A binder at this site has to cover exposed hydrophobic side chains while satisfying the polar groups around them, which give up contact with water as the interface closes. The target is a TetR/AcrR family transcriptional regulator from Pseudomonadota, and the design is an 83-residue minibinder.

Target sequence: MTSVSAPIHPRKTPRQSRSRATCEAILQAAARILERDGAEALNTNQIADLAGVSIGSLYQYYPTKEAILAELIRQMRHEMHDDMVTAVTQSSGQGLEREVDALISATLRHHMRNPKLAQALEHIEDQLPMDTEIAQLKQNMARLVVDALARYGINDPEATAFDLVAIGHGMSHAAIAAGHQDFDNLHRRIRRAVLGYLQQAPSD

Starting binder: DDDDDDDDDDDEKLVAVIAIMIPLIREYASQPGGDEDELQDAVEDVVEEYNLNDDNLQIVFELYSKFMEALESGDEELLALLS

The predicted pose of the binder on its target:
């Protein structure tokens, strides 16, 4: 949207609205190609064609293919963060084990909605430089875990949350990369690891 | 079937597109009240003809964007490349 100045004093809302719809069409086209054909089939000519935009217009909005992919990943991580906030809000006051279950479900939900797209985006995310917004979202999600542990009186909640996030992410990432699709079983295994870790509290 | 031949072909396409695009931008810049939409359409037609890969599309449109920004801002160092 930065390539052309308006020749008169137009309202920002109509141009902002059209520009937003175009960006959404580009993102939806890229997501569709990733889901259908995988990351290796993705190119900007195909995205532009499926989105119904010119290749020049695509590059006006996204200077690289990687910018498109980063935005899809940002959207995925925003959805995950929102799901975790909802999980905390709805399970608050129901006990640590209930909140752990809700948080695990929230972190797996995007894979259950669209397994092929989520798998492709996580693989791409591993290969891209860390975007500042994505890093902030991951820190915000980790903070939700820290705060939950602190509410239930867990000692050293920051170090504990760091370990629990590593356990949950490591187990889910490995299982998904290996093609495991039984998310109920994965949830139970992550729950066992997390609660097992928490039960090893040191004696006073 | 040689990977070097494929790379050379893509480089030749990029050079060809840039060689056509620069005169198009120069002609646009030389005319008061030039139609930017016509310029963009002409550049996109050339780009489509050569079927550039993603890396080369990025280079072409980055260069296009830089020249268009220079025309708006009066960046004389970059504009000198059009003369």

All structures and binding effects described here are computed, not measured.

At the start, binder helix 2 supplies hydrogen bonds through Q40 and E44, while helix 3 meets the target through D54, L57, Q58 and F61. Each trial makes one replacement in the incumbent, the best design so far.

## Trial 1: Q40L

Q: Binder Q40, in helix 2, hydrogen-bonds to target Q60. What happens with leucine in its place?

A: Predicted affinity falls, and the starting design remains the incumbent. The variant has no reliable bound arrangement. Leucine cannot make the hydrogen bond and may offer too little packing in return.

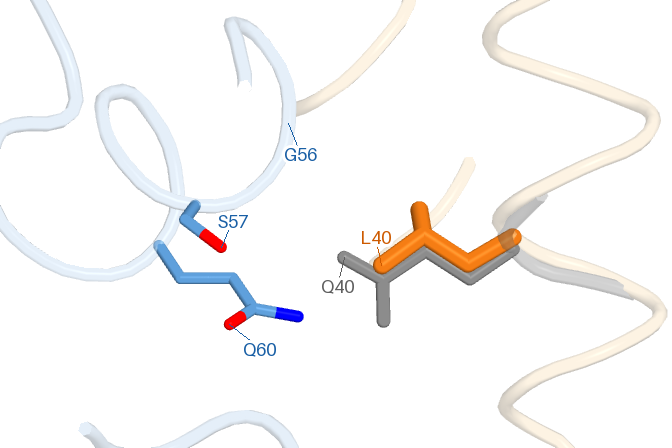
Q40L is laid onto the earlier pose, with the old side chain gray, the new one orange and target G56, S57 and Q60 blue. The close-ups each come from a single predicted structure, whose polar contacts are dashed; the text follows the consensus of the predictions, so the two can differ.

## Trial 2: E44W

Q: Binder E44, in helix 2, rests against target G56 and hydrogen-bonds to its backbone and to target S54. How does tryptophan fare here?

A: Predicted affinity falls sharply, so E44 stays. The binder cannot be placed with confidence. A bulky indole probably crowds this spot, and it cannot accept hydrogen bonds as a carboxylate does.

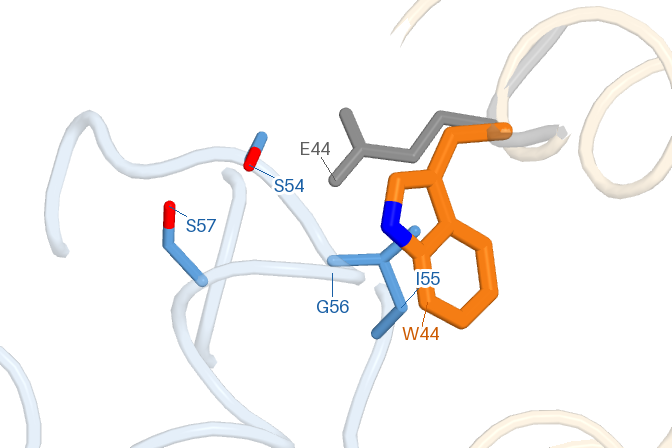
E44W is overlaid on the earlier pose beside target S54, I55, G56 and S57.

## Trial 3: Q40F

Q: What if binder Q40, the hydrogen-bond partner of target Q60, becomes phenylalanine?

A: Predicted affinity rises, and Q40F is carried forward. F40 lies against target G56 and Q60, the binder shifts, and binder F61 loses contact with target I55. Glycine leaves the target backbone exposed, and a broad, flat ring may cover it well enough to repay the lost hydrogen bond.

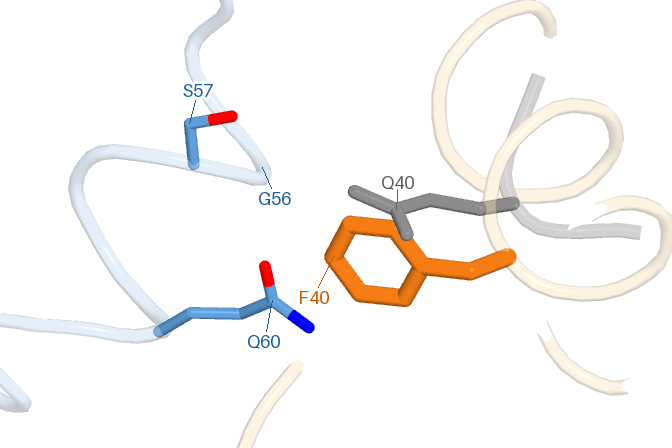
Q40F is shown with target G56, S57 and Q60.

## Trial 4: Q58E

Q: Binder Q58, in helix 3, touches target T64. What does the negative charge of glutamate do?

A: Predicted affinity holds about level, and the incumbent keeps Q58. In a shifted pose, E58 touches target Y59 and T64 and hydrogen-bonds to the backbone of target K65. It also sits near target E66, whose like charge may cancel those gains.

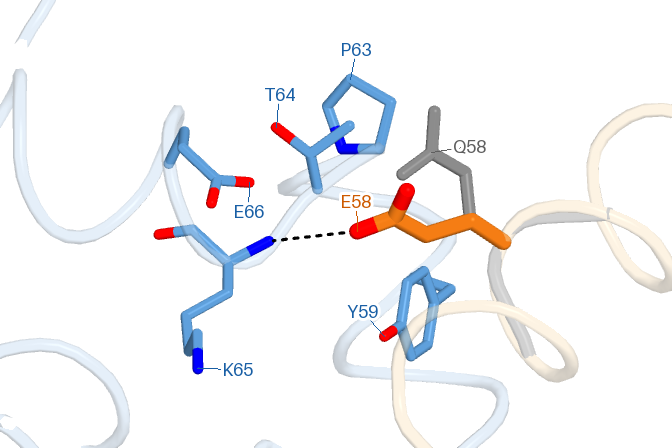
Q58E appears near target Y59, T64, K65 and E66, with the old binder laid onto the new pose.

## Trial 5: L52I

Q: Binder L52, in a loop, hydrogen-bonds through its backbone to target N45. Does changing to its isomer, isoleucine, matter?

A: There is a large fall in predicted affinity, and L52 is retained. No dependable pose emerges, and the contacts do not explain why. Branching next to the backbone might disturb the loop's shape.

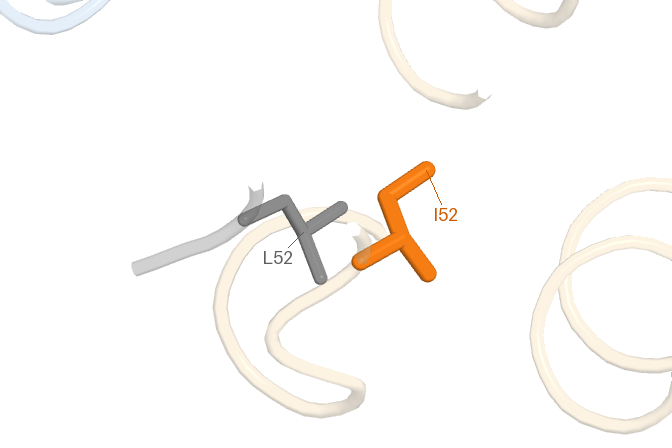
L52I is shown with no target residue near enough to draw.

## Trial 6: L57F

Q: Binder L57, in helix 3, nestles against target I55 and Y59. What follows from a phenylalanine replacement?

A: Predicted affinity falls steeply, leaving the incumbent unchanged. The bound geometry is uncertain. Both side chains are hydrophobic, so the ring's size or shape is the likely difficulty.

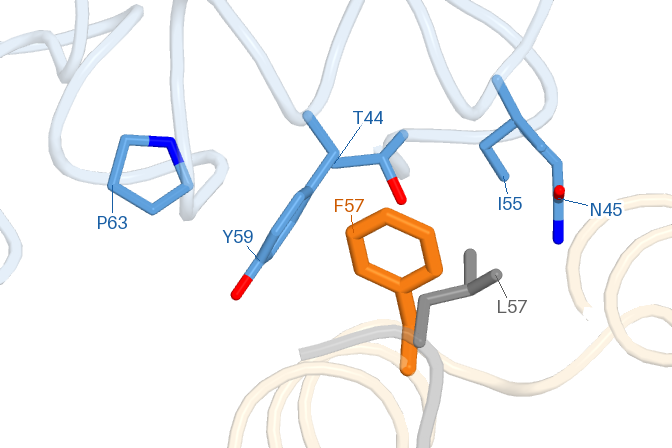
L57F is shown among target T44, N45, I55, Y59 and P63.

## Trial 7: L57Q

Q: How does glutamine compare with binder L57 against target I55 and Y59?

A: Predicted affinity again falls a long way, and leucine stays. The model cannot settle on a pose. A polar amide probably pays to shed water beside these nonpolar surfaces. Together with L57F, this suggests that both shape and hydrophobicity matter.

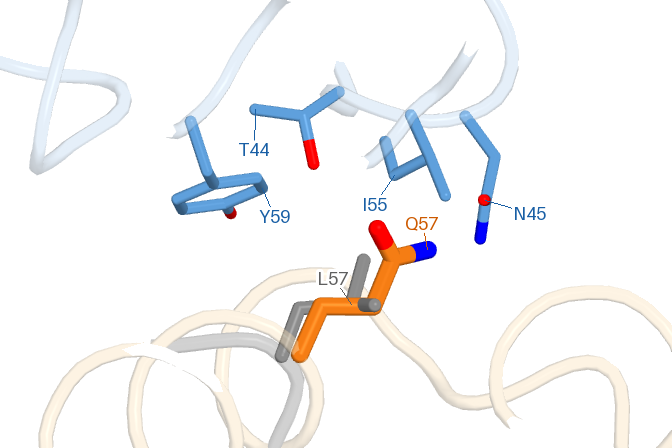
L57Q is superimposed on the earlier pose near target T44, N45, I55 and Y59.

## Trial 8: F40V

Q: Binder F40 covers target G56 and Q60. What is the effect of valine?

A: The fall in predicted affinity is large, so F40 remains. The variant lacks a trustworthy pose. Valine may be too short to reach, and it is less comfortable in a helix. Given Q40L, hydrophobicity alone seems insufficient here.

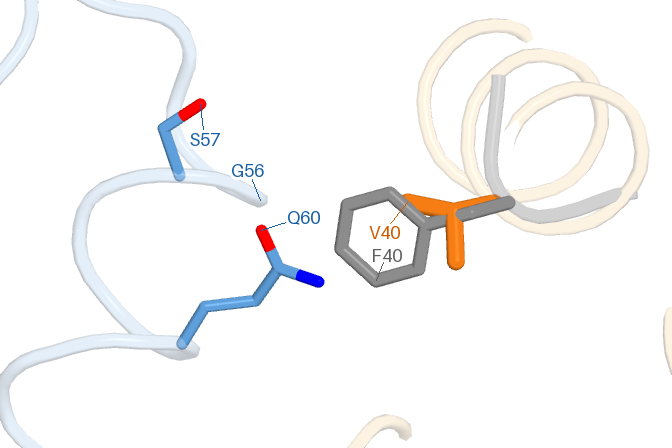
F40V is laid onto the earlier pose beside target G56, S57 and Q60.

## Trial 9: D54E

Q: Binder D54, in helix 3, touches target N43 and T44, hydrogen-bonds to that threonine's backbone and side chain, and forms a salt bridge with target K65. What happens when it lengthens to glutamate?

A: Predicted affinity falls sharply, and D54 is kept. E54 still contacts target N43 and pairs with target K65, but the contacts with target T44 disappear. The binder moves, and its L52 loses the backbone hydrogen bond to target N45. The extra methylene apparently preserves the charge pairing while spoiling the hydrogen-bond geometry.

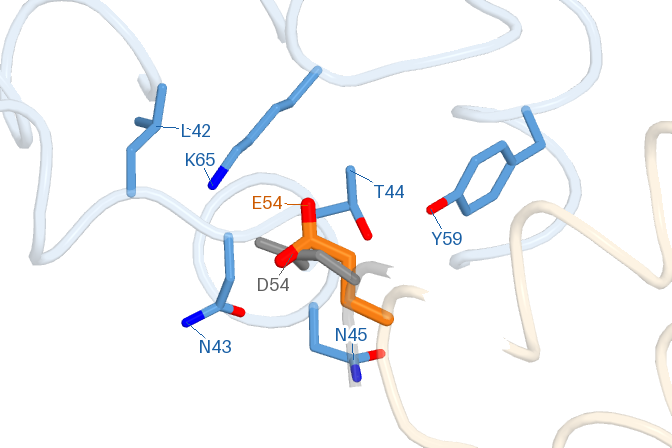
D54E is shown with target N43, T44, N45 and K65.

## Trial 10: F61G

Q: Binder F61, in helix 3, presses against target G56 and Y59. How does the design respond to glycine?

A: Its predicted affinity falls far below the incumbent's, so F61 stays. No bound position is predicted with confidence. Glycine removes the ring's packing surface and may also loosen the helix.

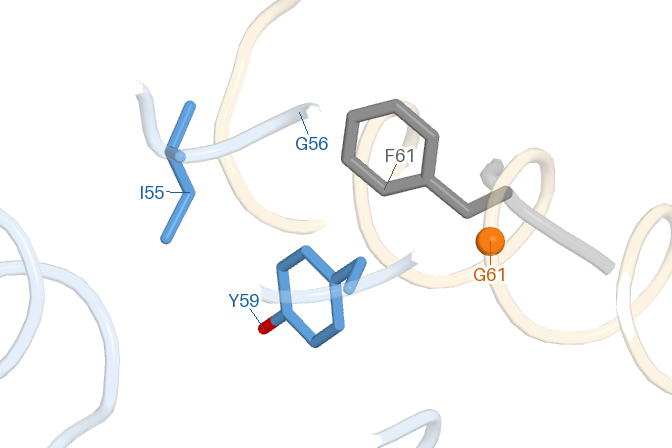
F61G is shown beside target I55, G56 and Y59.

## Trial 11: Q58M

Q: Binder Q58 leans on target T64. What does methionine, similar in length but nonpolar, change?

A: Predicted affinity falls, and the replacement is dropped. M58 still touches target T64, although the pose moves. The contacts give no clear cause, but this spot may prefer a polar group, which would fit the level result for glutamate.

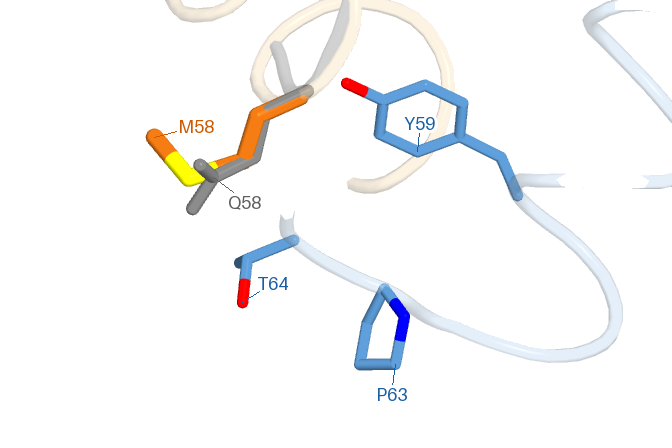
Q58M is shown with target Y59, P63 and T64.

## Trial 12: E44P

Q: In the incumbent, binder E44 touches target S54 and G56, and hydrogen-bonds to that serine and to the backbone of target G56 and S57. What does proline do here?

A: Predicted affinity falls heavily, and the incumbent stands. The variant cannot be reliably positioned. Proline has no carboxylate for those bonds and probably distorts helix 2 as well.

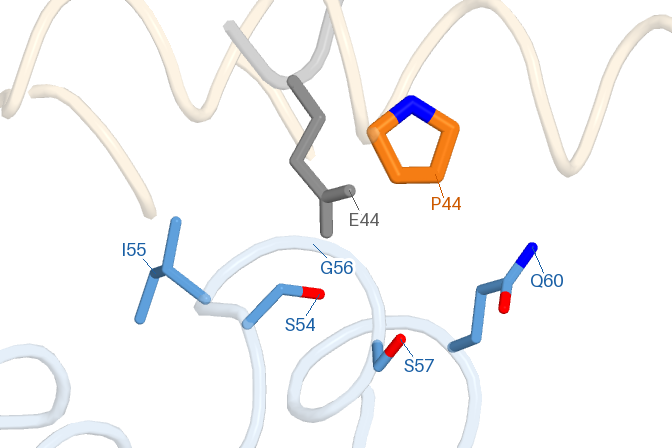
E44P is shown near target S54, G56, S57 and Q60.

## Trial 13: E44D

Q: Binder E44 reaches target S54 and the backbone of target G56 and S57. What if it shortens to aspartate?

A: Predicted affinity rises, making Q40F/E44D the incumbent. D44 keeps the hydrogen bonds to target S54 and G56, though not the one to target S57. As the pose adjusts, binder V47 meets target I55, while binder E48 touches target S54 and hydrogen-bonds to the backbone of target I55. The shorter acid plausibly draws helix 2 in, letting its neighbours join the interface.

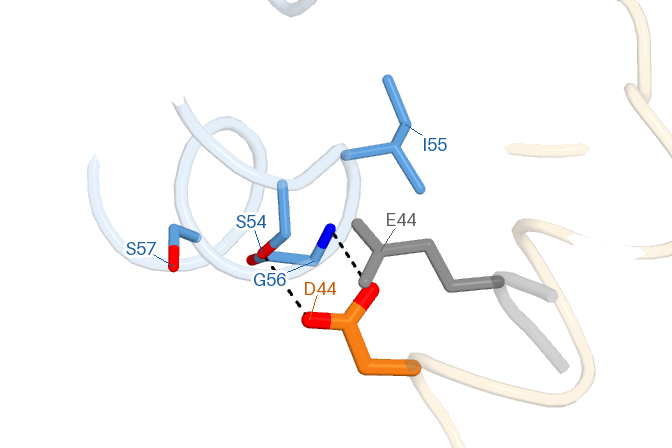
E44D is shown with target S54, I55, G56 and S57.

## Trial 14: F61Y

Q: Binder F61 still lies against target G56 and Y59. What comes of adding a hydroxyl to make tyrosine?

A: Predicted affinity falls, and F61 is retained. Y61 touches the same residues, but the binder shifts, so that its V47 no longer packs against target I55, nor its E48 against target S54. The hydroxyl gains no hydrogen bond to the target, and accommodating it may unseat helix 2.

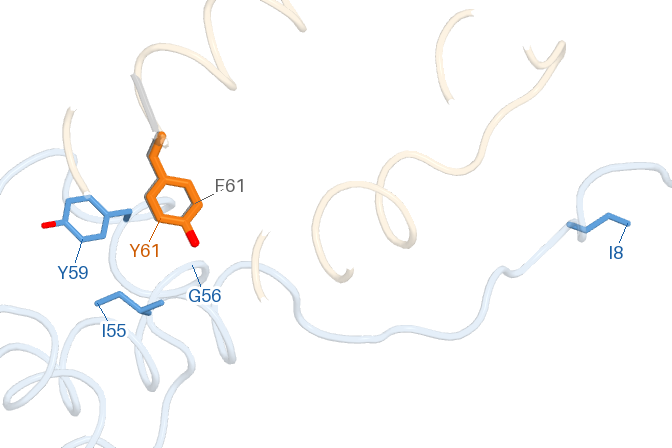
F61Y is shown among target I8, I55, G56 and Y59.

## Trial 15: F61L

Q: How does leucine fare in place of binder F61 against target G56 and Y59?

A: A steep fall in predicted affinity leaves the incumbent in place. No convincing pose is found. Leucine is hydrophobic, but probably lacks the reach and flat face that this surface calls for.

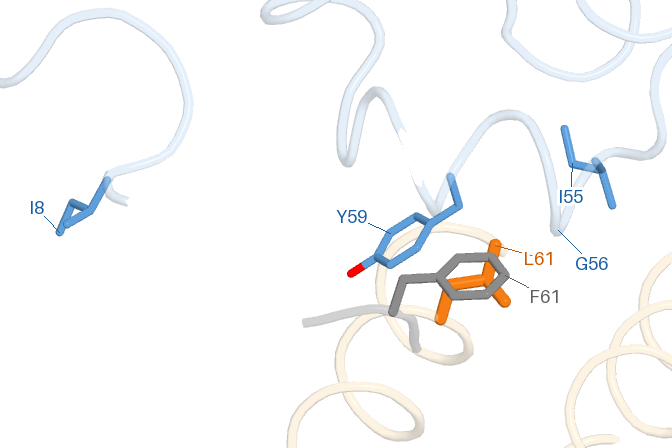
F61L is shown beside target I8, I55, G56 and Y59.

## The resulting design

The best design overall is Q40F/E44D. Its predicted affinity is far above that of the start, and its interface is modelled with confidence.

Final binder: DDDDDDDDDDDEKLVAVIAIMIPLIREYASQPGGDEDELFDAVDDVVEEYNLNDDNLQIVFELYSKFMEALESGDEELLALLS

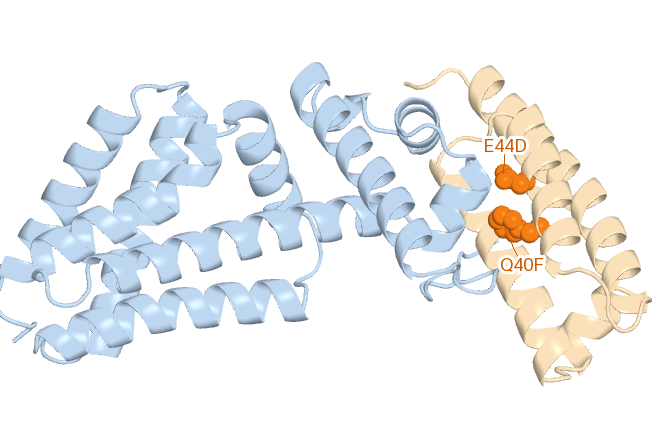
The whole final complex shows the target in pale blue and the binder in pale orange, with the Q40F/E44D side chains as orange spheres.

## What this target wants

The predictions favor a hydrophobic centre over target I55, G56, Y59 and Q60, with phenylalanines at binder positions 40 and 61 and leucine at 57. Around it they favor short acids: binder D44 for target S54 and the G56 backbone, and binder D54 for target T44 and K65. Leucine is preferred to isoleucine at binder loop position 52, while position 58 accepts glutamine or glutamate better than methionine.

The final model also pairs binder D37 with target R11 in a salt bridge, hydrogen-bonds binder N51 to target N45, and sets binder V47 and E48 against target I55. No trial tests these positions.

In the binder, the predictions argue against leucine or valine at 40, tryptophan or proline at 44, a longer acid at 54, an aromatic or polar side chain at 57, and removing or hydroxylating the ring at 61. They favor matching each side chain's length and shape to its spot, since keeping the same charge or hydrophobic character is often not enough.